# Tuning a minibinder against a Sphingomonadales DUF6950 protein

A lone tyrosine, flanked by serines on a loop, stands out in an arginine-rich site on this DUF6950 domain-containing protein from Sphingomonadales. The structures and binding effects described here are all computed, and none is measured.

Target sequence: MKPVLEARRDAAQATLDRYRGQPFRFGRYDCCRLAAFHLRQLGYKPALARGGSYSSALGARRALARAGFASLAEALDTLGLERIPPAAAIVGDIVQADGEDAFGALAVVLGNGRIIGWAEGHDGAEVMQMIAMNTAWRVPPCPKS

Starting minibinder, 76 residues: SPYRADFEVISKSGKTFRYTAIYYDETGAFELYFEDDIDEDFEASLEIENGKIIAEIEMFKLDEKFTVTIPLSDLQ

The two are predicted to dock like this:
């Protein structure tokens, strides 16, 4: 098994490689898929797959409900991830921007105050400064049970 | 209103996965989900091309990918 920090860096890099530059598209290139992909790189089995796939905002909400969650934040909590202050987030952690539990507000921390995600005014997912985050989750490599 | 189709994919090991695809003709939107409660982790992307729904399905536990083509004329 690789060291914890190396595993976090590798997962963040894989997420960056998969999503950077991809235009936002419900069901393929959105914050839910980005977070789920990242979690898989760290060995988690996100429960969101039960909700299936979608191609619209309304379809995304239906998929979330089919998976049994009221919000993406609830889904992360249900995986047993610890909420942390956003200022404590490090490479591989997940952050959520201002606003209550919005479907498309999640991003992955790259380190050095940077995140990968989508923002207004940009077509594709981009590396951005981590500013004005409401919530963060610690995401260690998934422990074996 | 919405149109529906059921279909299956079969893994290399012979395990069957059953899906529902839904097409909302008024908006052009799609949804795709398992018909049964199964222990699998997947994503799908869906497109319409030349009167057909093309679903690209990636199954992460099985590490397998599938392409399913469903003609719109087959939907109910």
């Amino acid at each position: 098994m690789k060291p914890v920090l190396e595993a976090r860096r590798d997962a963040a890099q894989a997420t960056l490689d998969r999503y950077r530059g991809q235009p936002f598209r419900f069901g393929r290139y959105d914050c839910c898929r980005l977070a789920a992909f990242h979690l898989r790189q760290l060995g988690y089995k996100p429960a969101l797959a039960r909700g299936g796939s979608y191609s619209s905002a309304l379809g995304a909400r239906r998929a979330l409900a089919r998976a049994g969650f009221a919000s993406l934040a609830e889904a992360l909590d249900t995986l047993g991830l610890e909420r942390i202050p956003p200022a404590a987030a490090i490479v591989g952690d997940i952050v959520q921007a201002d606003g209550e539990d919005a479907f498309g507000a999640l991003a992955v921390v790259l380190g050095n105050g940077r995140i990968i995600g989508w923002a207004e005014g940009h077509d594709g997912a981009e590396v951005m400064q981590m500013i004005a985050m409401n919530t963060a989750w610690r995401v260690p490599p998934c422990p074996k049970s | 209103s919405p149109y529906r189709a059921d279909f299956e994919v079969i893994s290399k090991s012979g395990k069957t996965f059953r899906y529902t695809a839904i097409y909302y003709d008024e908006t052009g939107a799609f949804e795709l989900y398992f018909e049964d409660d199964i222990d699998e982790d997947f994503e799908a992307s869906l497109e319409i091309e030349n009167g057909k729904i093309i679903a690209e399905i990636e199954m992460f536990k099985l590490d397998e990918k599938f392409t399913v083509t469903i003609p719109l004329s087959d939907l109910q």

The binder's strand 3 pairs with that loop, backbone to backbone, at target Ser53 and Ser55, while its side chains reach target Arg62 and Arg66 on a helix. Strand 4 faces target Arg33 and Arg40. All mutations are in the binder, and each mutant is built on and compared with the incumbent, the best design so far.

## Glu31Gln + Tyr33Met + Phe60Glu

Glu31Gln + Tyr33Met + Phe60Glu makes predicted binding much weaker. It removes the acid bridging target Arg62 and Arg66, plus the rings resting on target Arg66 and Arg40. The mutant cannot be placed reliably, so its contacts are unknown.

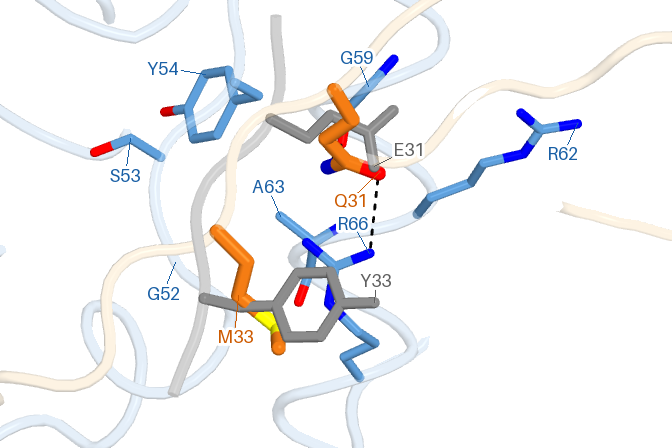
Glu31Gln and Tyr33Met near target Arg62 and Arg66, with old side chains gray, new ones orange and target residues blue. The close-ups each come from a single predicted structure, whose polar contacts are dashed; the text counts only contacts that most of the models share.

## Ala29Thr + Phe30His

With Ala29Thr + Phe30His, the modelled interaction gets weaker. On strand 3, threonine packs against target Ser56, which alanine only grazed, and histidine keeps the backbone bonds to target Ser55 while adding packing. These contacts do not explain the decline.

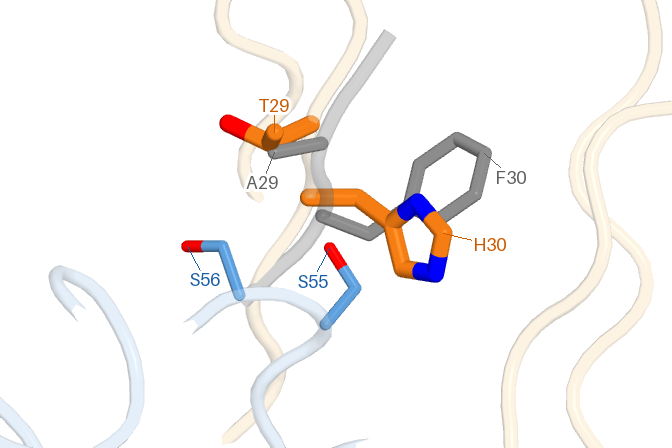
Phe30His and Ala29Thr beside target Ser55 and Ser56.

## Phe30Pro + Phe42Trp

Phe30Pro + Phe42Trp is expected to be a stronger binder and becomes the incumbent. Proline, lacking an amide hydrogen, loses backbone pairing with target Ser55 but retains another hydrogen bond to it. On strand 4, tryptophan extends the packing on target Ala49 and Gly52 to Ser53. The larger ring may outweigh the lost bond, though neither mutation is tested alone.

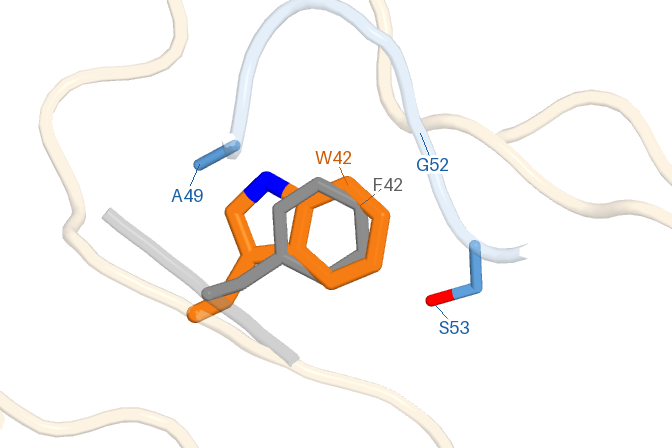
Phe42Trp beside target Ala49, Gly52 and Ser53.

## Glu31Gln + Glu47Tyr

Predicted binding is much weaker for Glu31Gln + Glu47Tyr. Glutamine hydrogen-bonds to the backbone of target Gly59 instead of bridging target Arg62 and Arg66. Tyrosine, on strand 4, gives up a salt bridge to target Arg25 and finds no lasting partner. Losing both charges against so basic a surface is the likely cost.

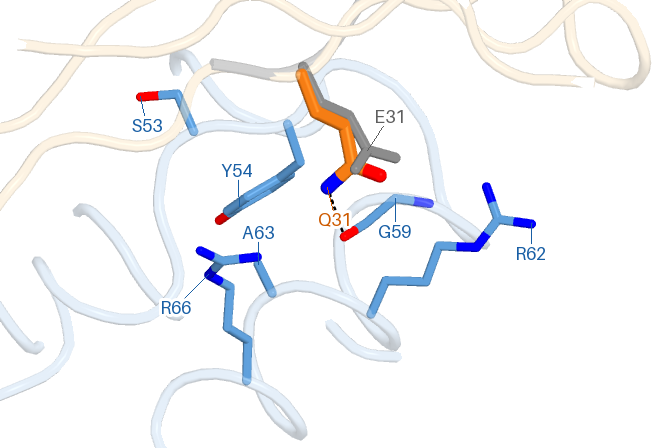
Glu31Gln near target Gly59, Arg62 and Arg66.

## Arg18Lys

Arg18Lys leaves predicted binding about the same and is not kept. Neither side chain makes sustained target contact from this strand 2 position. Elsewhere, binder Asp36 replaces Glu31 as the salt-bridge partner of target Arg66.

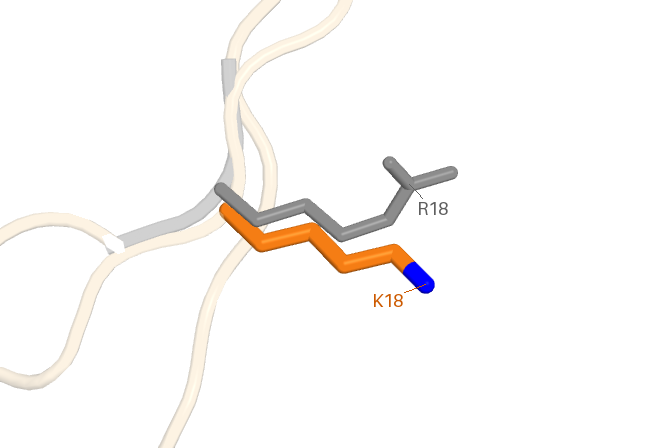
Arg18Lys, with no target residue near enough to draw.

## Glu31Leu + Tyr33Gln + Asp41Pro

The modelled interaction gets far weaker with Glu31Leu + Tyr33Gln + Asp41Pro, and no dependable binding geometry emerges. The acids paired with target Arg62, Arg66 and Arg40 disappear, as does the ring against Arg66. Proline may also distort strand 4.

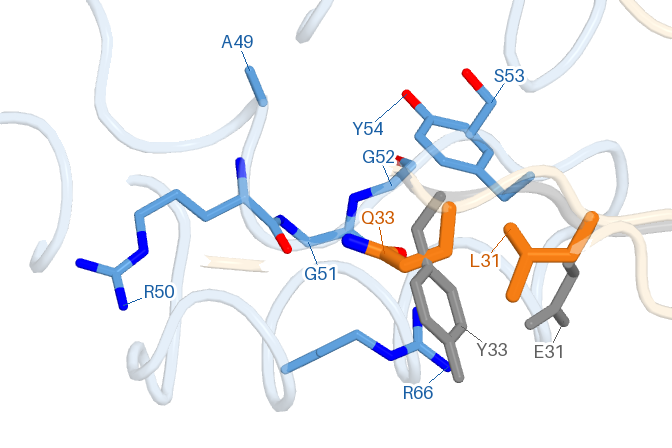
Glu31Leu and Tyr33Gln, overlaid on the earlier pose, near target Ser53 and Arg66.

## Glu43Asp

Glu43Asp is expected to be a weaker binder. From strand 4, glutamate lies against target Arg33 and Arg40 and forms a salt bridge with the latter. Aspartate, a methylene shorter, engages only Arg33. Since the charge is unchanged, reach appears to matter here.

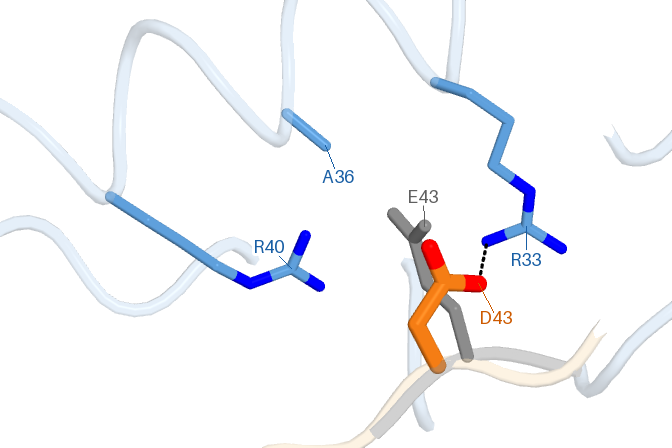
Glu43Asp near target Arg33, Ala36 and Arg40.

## Pro30Gln + Ala44His + Leu46Trp

For Pro30Gln + Ala44His + Leu46Trp, predicted binding is far weaker. In the incumbent, all three positions meet the target loop at Ser53 or Ser55. Bulkier side chains might crowd it, but the mutant's placement is too uncertain to tell.

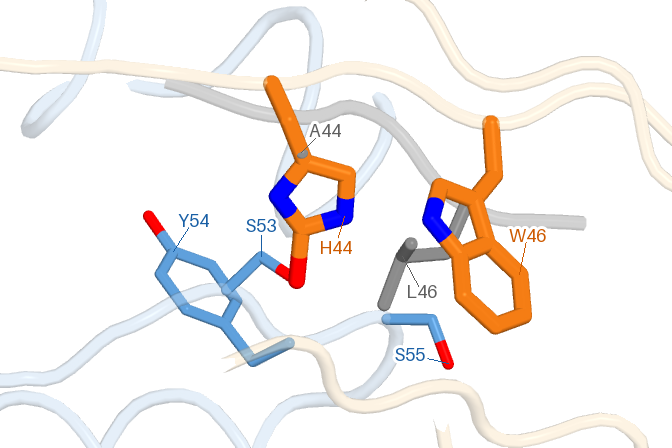
Ala44His and Leu46Trp beside target Ser53, Tyr54 and Ser55.

## Tyr33Glu + Trp42Phe

Tyr33Glu + Trp42Phe makes little difference to the modelled interaction, so the incumbent stays. Glutamate keeps the packing on target Arg66 and adds a salt bridge, while phenylalanine only brushes target Ala49 and Gly52, where tryptophan packed. A gain and a loss may be cancelling.

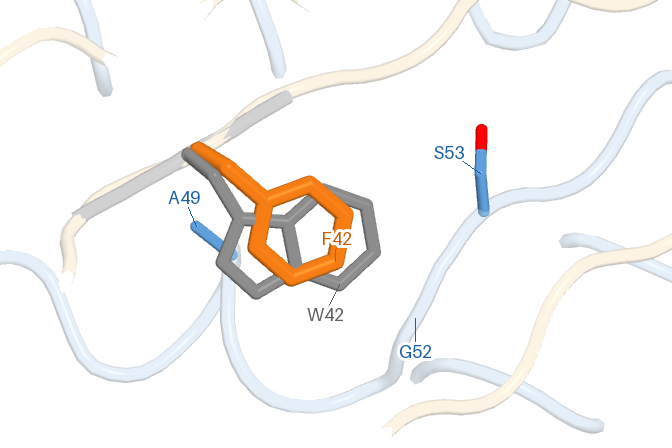
Trp42Phe beside target Ala49, Gly52 and Ser53.

## Asp41His

Asp41His weakens predicted binding. This strand 4 position trades a salt bridge with target Arg40 for packing against target Lys45. A mostly neutral ring probably suits these two positive neighbours less well than an acid does.

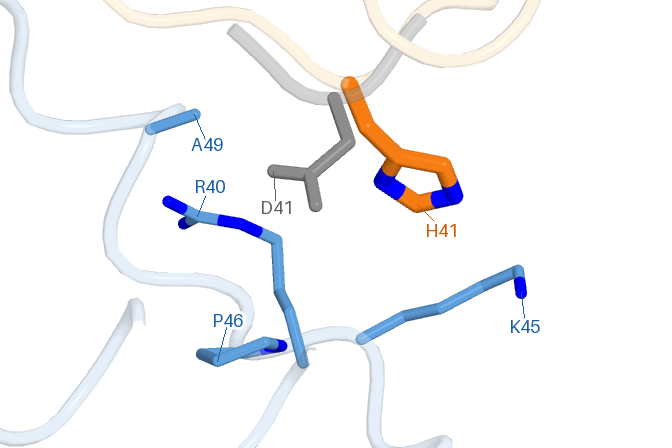
Asp41His near target Arg40 and Lys45.

## Glu31Tyr + Ser45Asn

A weaker binder is expected from Glu31Tyr + Ser45Asn. Tyrosine lies against target Ser53 and Tyr54 and hydrogen-bonds to target Arg66, but forfeits glutamate's salt bridges. Asparagine touches target Arg28 as serine did, making the lost charge the likelier cause.

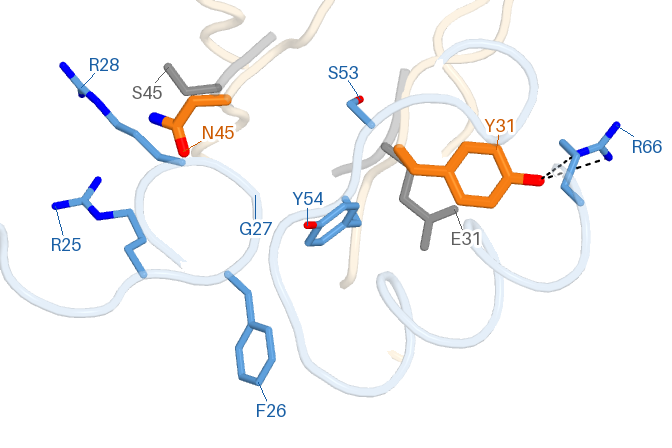
Glu31Tyr and Ser45Asn with target Arg28, Ser53, Tyr54 and Arg66.

## Glu43Tyr + Glu47Asp + Glu56Arg

Glu43Tyr + Glu47Asp + Glu56Arg makes the modelled interaction much weaker. The respective salt bridges to target Arg40, Arg25 and Arg28 vanish, and the binder sits differently. Tyr43 now lies by target Gly59 and Arg62, Asp47 pairs with target Arg66, and Arg56 has no stable partner. Together, the original glutamates may help set the orientation.

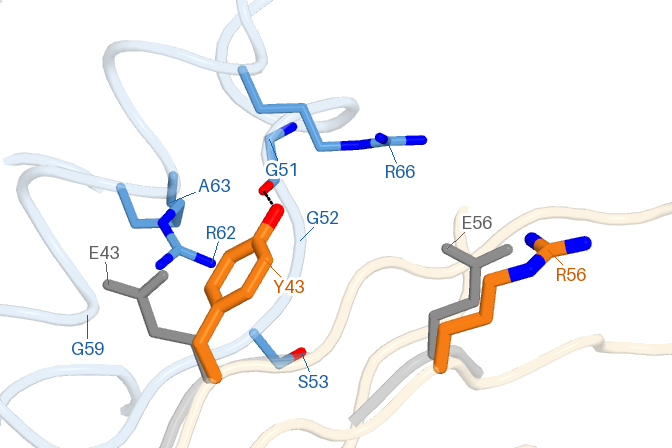
Glu43Tyr and Glu56Arg, with the old binder overlaid on the new pose and target Gly51, Arg62 and Arg66 shown.

## Asp41Glu

Predicted binding is essentially unchanged by Asp41Glu, which is not carried forward. Like histidine, glutamate loses the bridge to target Arg40 and rests against target Lys45. That it escapes histidine's penalty suggests negative charge matters more here than that particular bridge.

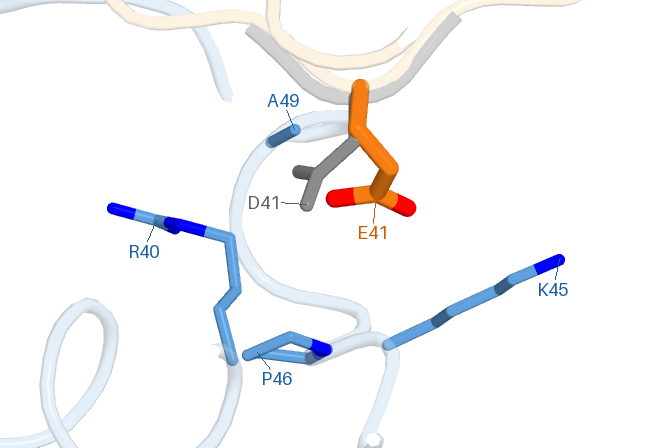
Asp41Glu near target Arg40 and Lys45.

## Ser45Thr + Leu46Phe + Phe60His

Ser45Thr + Leu46Phe + Phe60His is expected to be a weaker binder. It docks differently: position 45 moves from target Arg28 to Arg66, and loop position 60 from target Arg40 to Arg62, while position 46 stays by target Ser53. The rearrangement obscures each mutation's share.

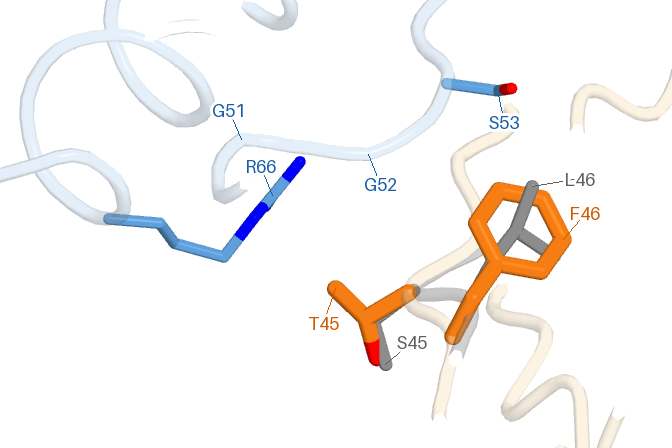
Leu46Phe and Ser45Thr near target Ser53 and Arg66, with the old binder overlaid on the new pose.

## Tyr24Asp

With Tyr24Asp, the modelled interaction gets weaker. On strand 2, a ring lying against target Arg62 gives way to a salt bridge with it. That arginine already has an acidic partner in binder Glu31, so aromatic packing may be worth more than another charge.

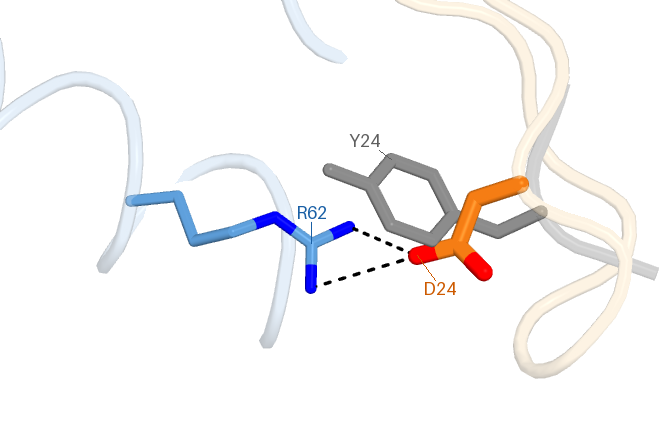
Tyr24Asp beside target Arg62.

## Pro30Val + Glu31Asp + Lys61Asp

Predicted binding is stronger with Pro30Val + Glu31Asp + Lys61Asp, the new incumbent. Valine restores backbone pairing with target Ser55, and Asp31 holds target Arg62 while releasing Arg66. In a binder loop, Asp61 turns a like-charge encounter with target Lys45 into a salt bridge. Binder Asp37 also pairs with target Arg50, and Trp42 hydrogen-bonds to the backbone of target Ala49. The credit cannot be divided among the three mutations.

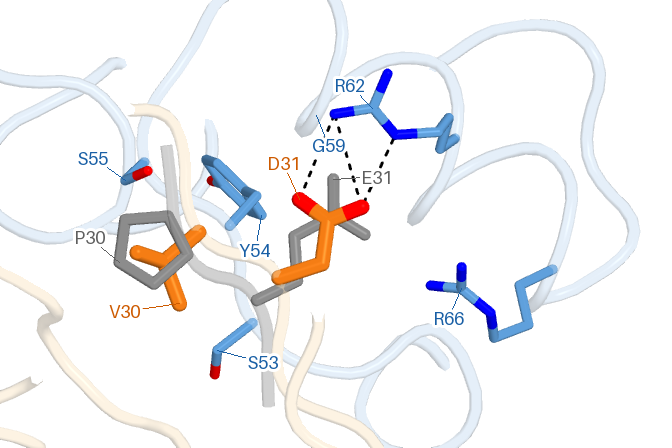
Glu31Asp and Pro30Val near target Ser55, Arg62 and Arg66.

## Tyr33Pro + Ala44Leu

Tyr33Pro + Ala44Leu is expected to be a far weaker binder. Both positions keep their partners, target Arg66 and Ser53, and leucine even adds contacts. However, binder Tyr24, Asp37 and Trp42 lose polar bonds to target Arg62, Arg50 and Ala49, respectively. Proline in strand 3 or extra bulk on strand 4 may disturb the wider fit.

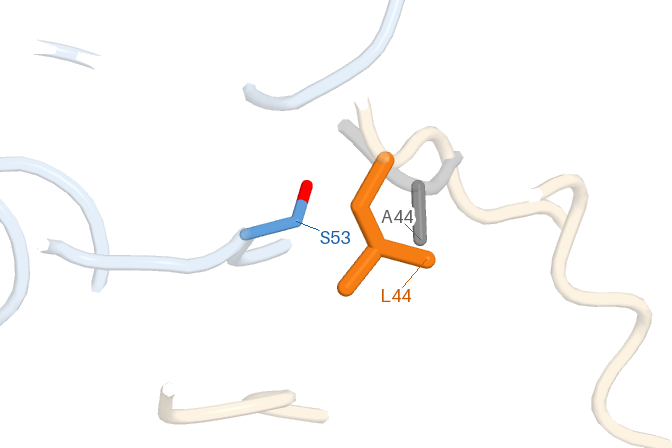
Ala44Leu beside target Ser53.

## Asp31Glu + Tyr33Asp + Glu47Leu

Asp31Glu + Tyr33Asp + Glu47Leu weakens the modelled interaction. Glu31 regains target Arg66, but Asp33 hardly reaches that arginine, and Leu47 cannot form a salt bridge with target Arg25. Binder Asp37 also loses its bridge to target Arg50. The losses apparently outweigh the gain.

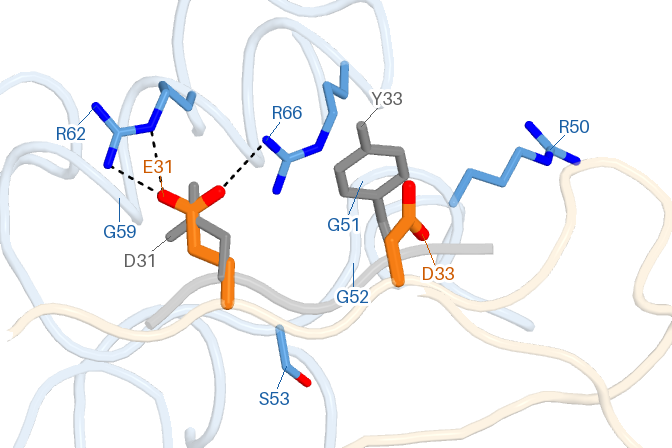
Asp31Glu and Tyr33Asp near target Arg50, Arg62 and Arg66.

## Ser45Thr

Ser45Thr alone makes predicted binding stronger and is kept. Both residues pack against target Arg28, so the contacts offer no clear explanation. Threonine's branched side chain favors strands and may steady strand 4. Its earlier setback probably depended on the accompanying mutations.

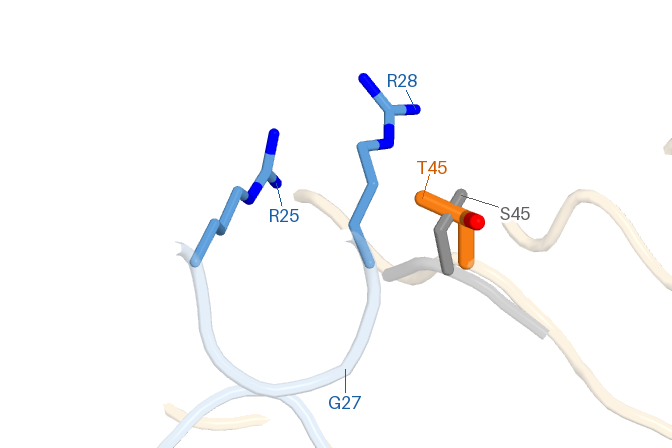
Ser45Thr near target Arg25, Gly27 and Arg28.

## What this target wants

The best design carries Phe30Val + Glu31Asp + Phe42Trp + Ser45Thr + Lys61Asp. Its interface is confidently modelled, and it is expected to be a much stronger binder than the start.

Final sequence: SPYRADFEVISKSGKTFRYTAIYYDETGAVDLYFEDDIDEDWEATLEIENGKIIAEIEMFDLDEKFTVTIPLSDLQ

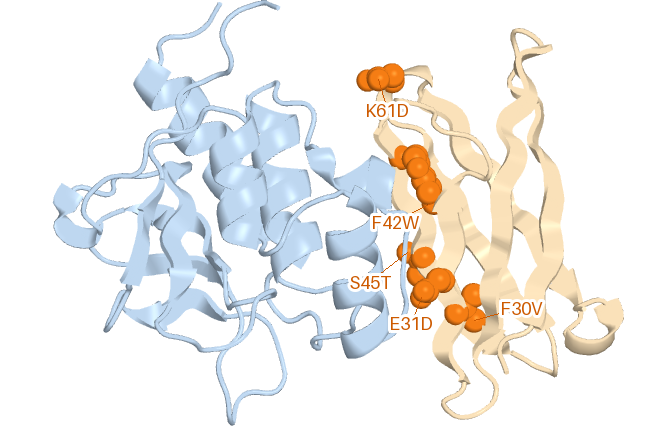
The final complex, with the target pale blue, the binder pale orange and side chains that differ from the start as orange spheres.

The predictions favor a binder that holds the target's Ser53 to Ser55 loop through backbone hydrogen bonds from Val30, Leu32 and Ala44, with Trp42 and Leu46 packed alongside. Around that core, they favor acids facing the target's basic residues: position 31 for Arg62 and Arg66, 41 and 43 for Arg40, 47 for Arg25, and 61 for Lys45.

Single mutations give the clearest predicted preferences: tyrosine over aspartate at 24, either acid at 41, the longer glutamate at 43, and threonine at 45. Combined mutations argue, less directly, against neutralizing 31 or 47, putting proline at 33 or 41, and adding bulk at 44 or 46.